The target is a DUF1697 domain-containing protein from Sphingobacterium.

Target sequence: MKDLREAILLAGYTNVCTYIQSGNIVLNAASTPIEVEKKIRQIIKETFGLEIKVFAKSNKDLKSILKDIPPRPPIEANRLFITVLDKTPSKELVTLLSEREFSPEWYFIKNKILYFYLPNGVSKAKLSNAFFERTLQVNATGRNLNTINALIQLSDNG

Starting binder: MRYILQYRPLTQKELERQILKRLRKLKNKKISKKEREKLKRHLKTKFRVYKRLLLRKGKKDVDYEFFDKDYDDFEEAEETFIKIARAQ

A model of the two together, with the target as the first chain:
């Protein structure tokens, strides 16, 4: 199977790092986030035949996302999830969801970013990316805060 | 500009749809030999991902050897895959 990193380098991107187990890619590009998303989606399709959604965020965007974490102490970084949505959920679906209670789990939506906290871990959690996709009729992918912080560090050092 | 990209894993149903789409293309006799071999490799990748997804979900009543085989009869492969997917 062809190395994804090499296919991305051949497409003209630079400083490419791939973290396949966690589903993350770090790269330098001159183009916009939308253009990068489309090209990487194409490369994955041509290389592996998989049609998957890709979400690109700049270093600045991620730092802004971290700034918007709700001020709800205490937060354990491995139990807070930061999830990117492919579109803004409908106001009707958000309102219906707001009528439900998930304590001690909580969530917060700002723009196309969904934050959710699982104080008791993932194994018996009510909230999940899959739950939000089904309930809000969006595509979503996310990582815990530890992973996001690590990606920002790698991005800053690249 | 430095970008961090995240790719979203396919759901079971999404992967099933992509496998079926690939099987339909492989039934087309008009594709070139080069394109056919590329599509076969992509099908094997999809089969591997789907097999892993079912194993992770703990599905036990599945003929997992189906996903490991090389196929030349894509009508039969499609029918067998549909039966496996319906059982899920």
């Amino acid at each position: 199977m062809k190395d994804l990193r090499e296919a991305i380098l051949l497409a003209g991107y630079t400083n490419v790092c791939t973290y396949i187990q966690s589903g993350n890619i770090v790269l330098n590009a001159a183009s916009t986030p939308i253009e990068v998303e489309k090209k990487i989606r194409q490369i994955i399709k041509e290389t592996f035949g998989l049609e998957i959604k890709v979400f690109a965020k700049s270093n600045k965007d991620l730092k802004s996302i971290l700034k918007d974490i709700p001020p709800r102490p205490p937060i354990e970084a491995n139990r807070l999830f930061i999830t990117v949505l492919d579109k803004t959920p409908s106001k009707e679906l958000v309102t219906l969801l707001s009528e439900r209670e998930f304590s001690p789990e909580w969530y917060f939506i700002k723009n196309k970013i969904l934050y959710f906290y699982l104080p008791n871990g993932v194994s018996k959690a009510k909230l999940s990316n899959a739950f939000f996709e089904r309930t809000l009729q969006v595509n979503a992918t996310g990582r815990n805060l530890n992973t996001i912080n690590a990606l920002i560090q790698l991005s800053d050092n690249g | 500009m430095r970008y961090i990209l995240q790719y979203r894993p396919l759901t079971q149903k999404e992967l099933e749809r992509q496998i079926l789409k690939r099987l339909r293309k492989l039934k087309n006799k008009k594709i070139s030999k080069k394109e056919r071999e590329k599509l076969k490799r992509h099908l094997k990748t999809k089969f591997r991902v789907y097999k892993r997804l079912l194993l992770r979900k703990g599905k036990k009543d599945v003929d997992y050897e189906f996903f490991d085989k090389d196929y030349d009869d894509f009508e039969e492969a499609e029918e067998t895959f549909i039966k496996i997917a319906r059982a899920q």

All structures and outcomes here are computed predictions, not measurements of binding.

## Mutant 1

What does R8W/K46L do to the starting binder, our first template?

Prediction: It is computed to be strongly unfavorable. In the loop after the binder's first strand, W8 packs against target K53, F55 and V84 but gives up R8's salt bridge to target E133. In helix 2, L46 trades a hydrogen bond to the target's G49 backbone for packing on L50. The added packing apparently cannot replace these polar contacts.

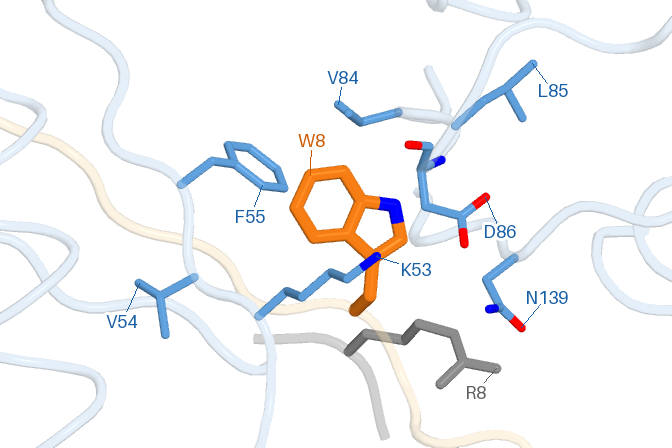
R8W near target K53, F55 and V84, with the old side chain gray, the new one orange and target residues blue. Dashes in these pictures mark polar contacts in a single prediction; the text follows the consensus of the predictions, so the two can differ.

## Mutant 2

How does the binder respond to R2Q/I4M in its first strand and K38Y in helix 2?

Prediction: The computed effect is strongly unfavorable. Q2 loses arginine's hydrogen bonds to target N15, N28, N59 and S155. M4 no longer packs against target L151, and Y38 cannot keep the salt bridge to target E46. Any of these losses could contribute.

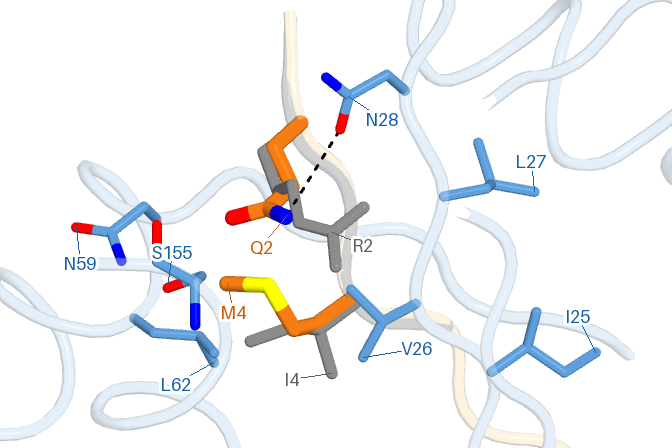
R2Q/I4M beside target V26, N28, L62 and S155.

## Mutant 3

What about M1Q/L15F, at the N-terminus and in helix 1?

Prediction: This pair is computed to be unfavorable. Q1 keeps the backbone hydrogen bond to target A29 but stops packing on S58. F15 rests against target L50, which leucine only grazed, yet the pair brings no net benefit.

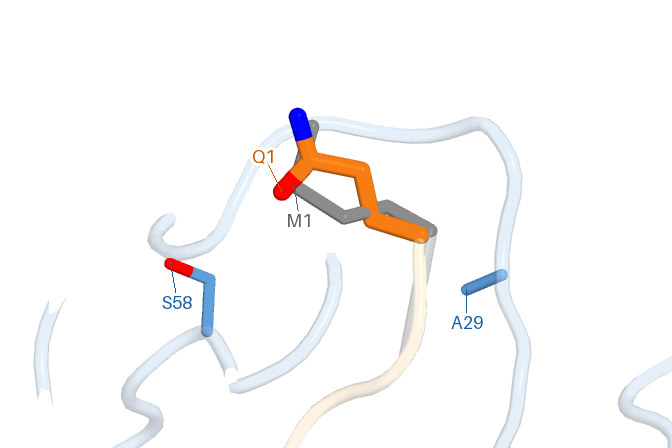
M1Q beside target A29 and S58.

## Mutant 4

How does Y7L/L15I/T45V fare?

Prediction: It is computed to be favorable and becomes the template. On the strand, L7 gives up tyrosine's hydrogen bond to the target's I20 backbone and its packing on I25, but gains target I44 and V54. In helix 2, V45 packs on target F48 and L50, where threonine made little contact. I15 still only brushes target L50. Aliphatic side chains plausibly suit these nonpolar surfaces, though the credit cannot be divided.

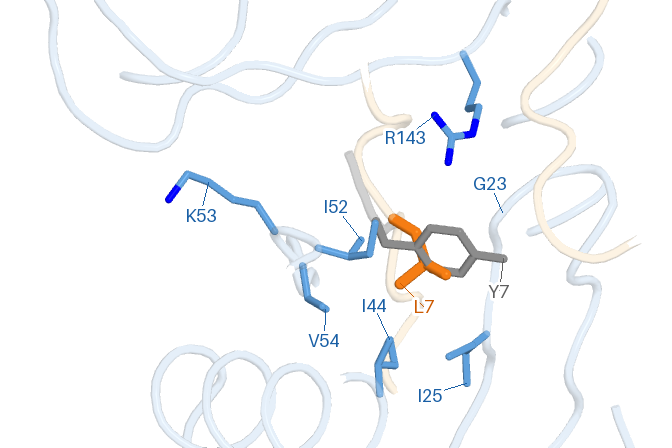
Y7L among target I25, I44, I52 and V54.

## Mutant 5

What happens with L5F/R22Q, on the strand and in helix 1?

Prediction: The outcome is computed to be unfavorable. F5 touches the same hydrophobic target residues as leucine, including L27, V36 and I40, while Q22 loses only glancing contacts. Binder Y3 and I4 each shed some packing, so the ring may disturb the strand's fit.

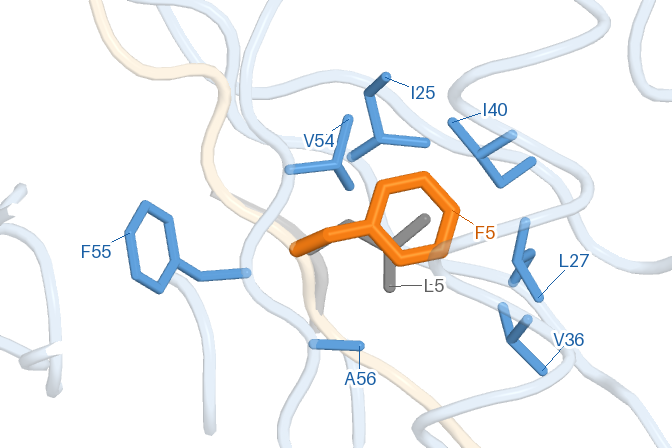
L5F among target I25, L27, V36, I40 and V54.

## Mutant 6

Where does Q6R/H42F/K46R lead?

Prediction: These mutations are computed to be strongly unfavorable. R6 adds hydrogen bonds to target S22 and T141 but brings a positive charge close to target R143. F42 loses histidine's packing on target F48 and G49, and R46 exchanges the G49 hydrogen bond for a salt bridge to target E51. Repulsion and lost helix packing may outweigh the gains.

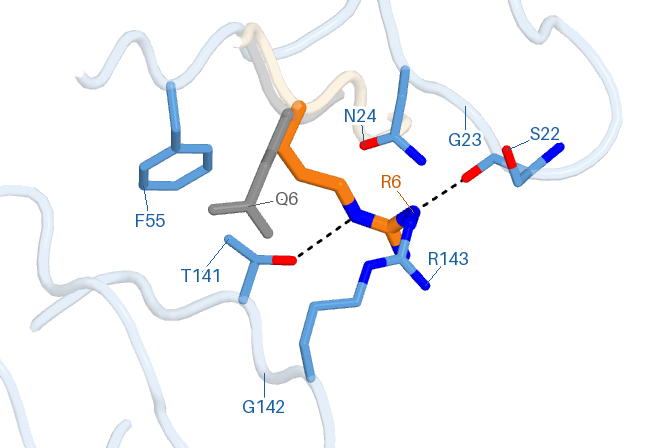
Q6R near target S22, T141 and R143.

## Mutant 7

What follows from K21A/E65K, in helices 1 and 3?

Prediction: The pair is computed to be strongly unfavorable, and the binder cannot be placed reliably. In the template, K21 forms a salt bridge with target E51, whereas E65 only skims target Q21. Removing the bridge is a plausible cause, but the charge reversal could also matter.

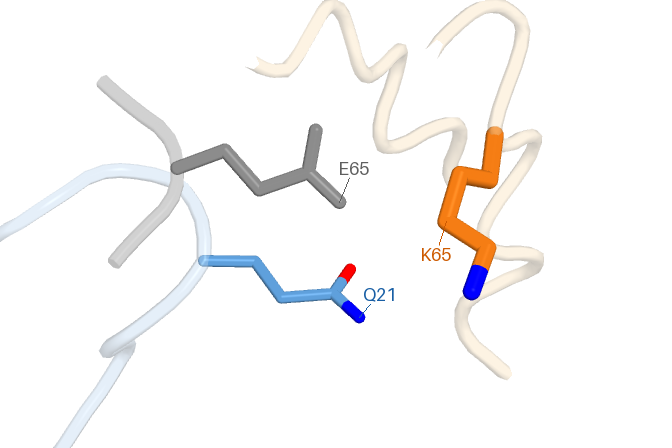
E65K near target Q21, with the mutant laid onto the template's pose.

## Mutant 8

How about E16Q/K46Q, one in helix 1 and one in helix 2?

Prediction: Computed to be favorable, this mutant is the new template. Residue 16 has no lasting target contact either way. Q46 keeps the hydrogen bond to the target's G49 backbone, which leucine and arginine both lost. Binder R22 now also bonds to that backbone, and L7 packs on target I25. The benefit may be indirect.

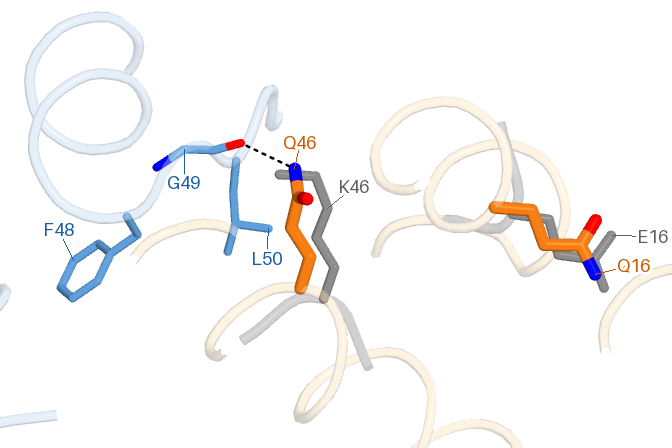
K46Q/E16Q, with target F48, G49 and L50.

## Mutant 9

What is the effect of M1T/Q6M/V45L?

Prediction: The combination is computed to be unfavorable. M6 adds packing on target V84, but T1 loses target S58, and L45 keeps target F48 while losing L50. The shorter, branched valine may fit that patch better.

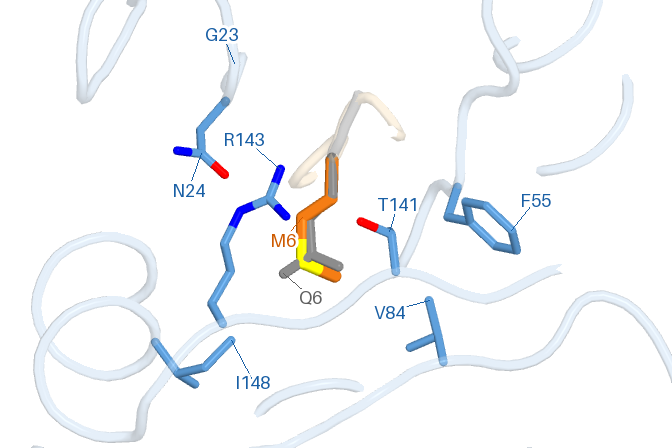
Q6M near target F55, V84 and R143.

## Mutant 10

What does R56A/K57A do in helix 2?

Prediction: It is computed to be neutral, so the template stays. Neither position holds a stable target contact before or after. The salt bridge from binder K38 to target E46 disappears, suggesting that it is not essential.

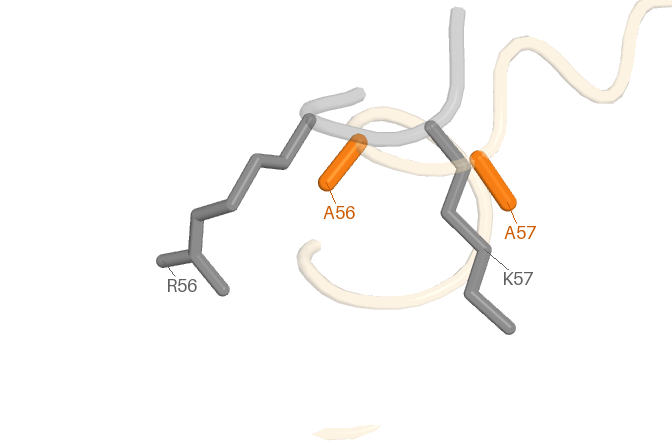
R56A/K57A, with no target residue close enough to draw.

## Mutant 11

How does the template take I4A/R22N?

Prediction: The change is computed to be unfavorable. Isoleucine packs against target L62, L151, I152 and S155, but alanine reaches only L151, probably leaving the site underfilled. N22 also lacks arginine's hydrogen bond to target G49, whose importance this pair cannot establish.

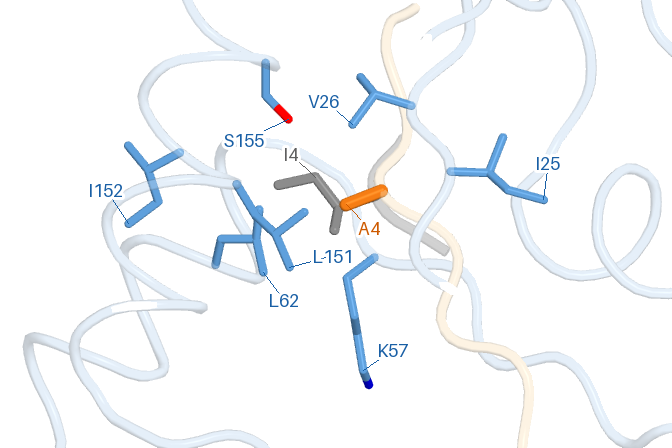
I4A facing target L62, L151, I152 and S155.

## Mutant 12

What comes of Q6D/L10F, on the strand and the following loop?

Prediction: Together they are computed to be strongly unfavorable. D6 gains a salt bridge to target R143 and a hydrogen bond to N24, while F10 adds target L50 to its packing on I52. However, binder L7 loses its backbone hydrogen bond to target R143, and binder V49 leaves target L50. The new contacts may displace useful ones.

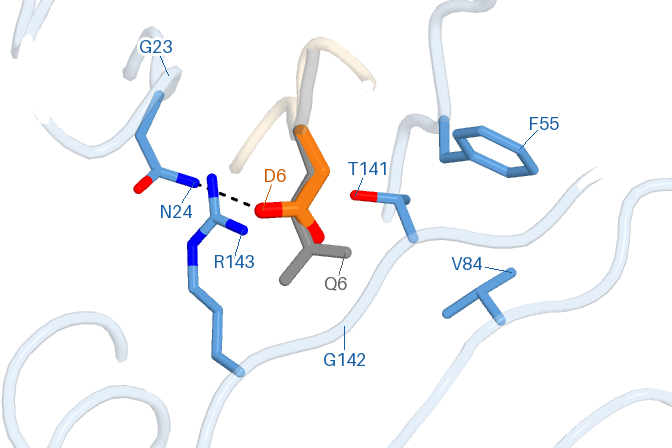
Q6D near target N24, T141 and R143.

## Mutant 13

And R2K/Q6F, both on the strand?

Prediction: The computed result is essentially unchanged, and the template is kept. K2 retains the backbone bond to target N59 and replaces arginine's other contacts with a hydrogen bond to the target's D156 backbone. F6 packs on target I148 as well as R143. Both may be tolerated, or a gain may offset a loss.

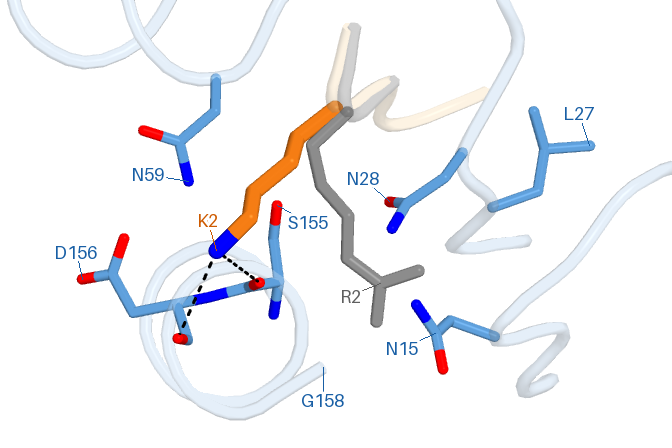
R2K near target N28, N59, S155 and D156.

## Mutant 14

Where does I4M/L7F leave the design?

Prediction: It is computed to be unfavorable. M4 loses target I152 and S155. F7 keeps leucine's packing partners and adds others, including target I52, but its backbone hydrogen bond moves from target R143 to T141. As with the original tyrosine, a ring may fit here less well than leucine.

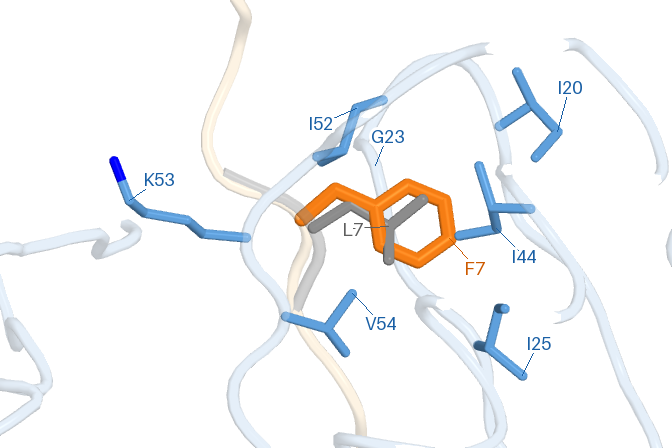
L7F among target I25, I44, I52 and V54.

## Mutant 15

What happens with M1Q/P9F/V49F?

Prediction: This set is computed to be strongly unfavorable. Q1 again loses target S58. F9 packs on target S22 and G23, but removing proline may loosen the binder's loop. In helix 2, both F49 and its neighbor V45 lose contact with target L50, suggesting that the larger side chain upsets this patch.

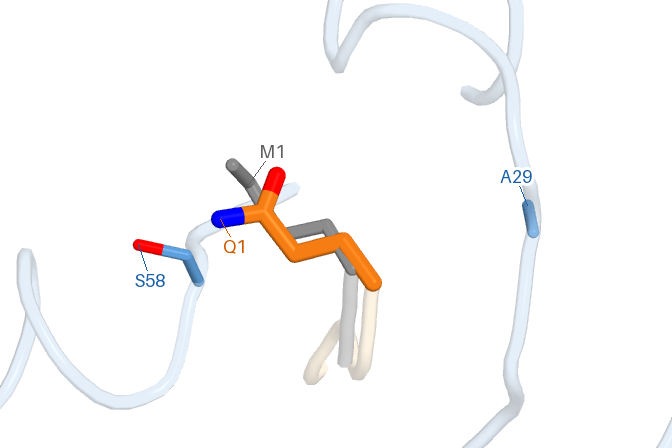
M1Q next to target A29 and S58.

## Mutant 16

How does R22T/L55Q, in helices 1 and 2, compare?

Prediction: The pair is computed to be favorable and replaces the template. T22 gives up the hydrogen bond to target G49, and residue 55 has no persistent target contact before or after. The contacts do not explain the gain. Because glutamine and asparagine at 22 also lacked this bond, its absence alone is unlikely to explain their poorer outcomes.

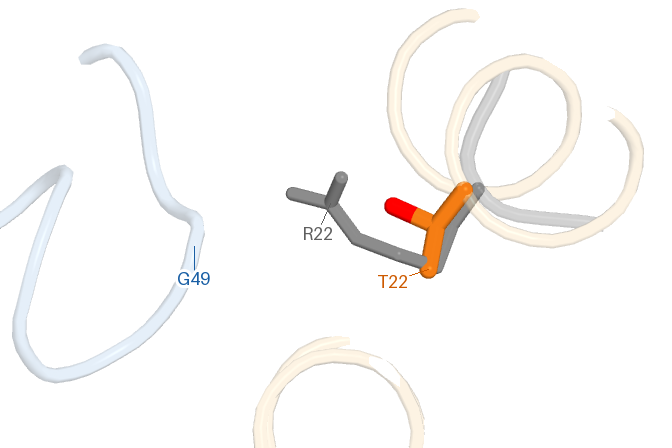
R22T beside target G49.

## What the target asks of a binder

Mutant 16 is the best design overall, carrying Y7L/L15I/E16Q/R22T/T45V/K46Q/L55Q. Its modelled interface is confident, and it is computed to be far more favorable than the start.

Final binder: MRYILQLRPLTQKEIQRQILKTLRKLKNKKISKKEREKLKRHLKVQFRVYKRLLQRKGKKDVDYEFFDKDYDDFEEAEETFIKIARAQ

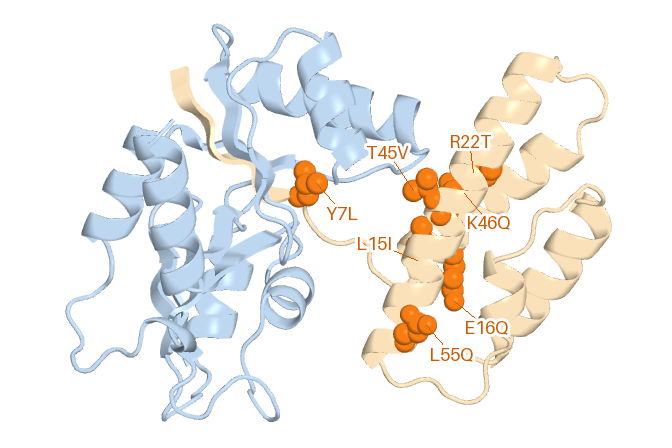
The final complex, with the target pale blue, the binder pale orange and side chains that differ from the start as orange spheres.

The predictions favor a binder whose first strand pairs with the target backbone on both sides. Along it, they favor a positive residue at 2, the unvaried Y3, and aliphatic I4, L5 and L7 against the target's hydrophobic residues. Position 6 accommodates glutamine, or phenylalanine when paired with K2.

Beyond the strand, the favored designs keep salt bridges from binder R8 to target E133 and from binder K21 to target E51. Helix 2 covers target F48, G49 and L50 with H42, compact valines at 45 and 49, and a hydrogen-bonding Q46.

The predictions argue against a charge at 6, alanine or methionine at 4, and aromatic rings at 5, 7, 8, 9, 10 or 49, even where they add contacts. Since every mutant combines mutations, these preferences remain inferences about the individual positions.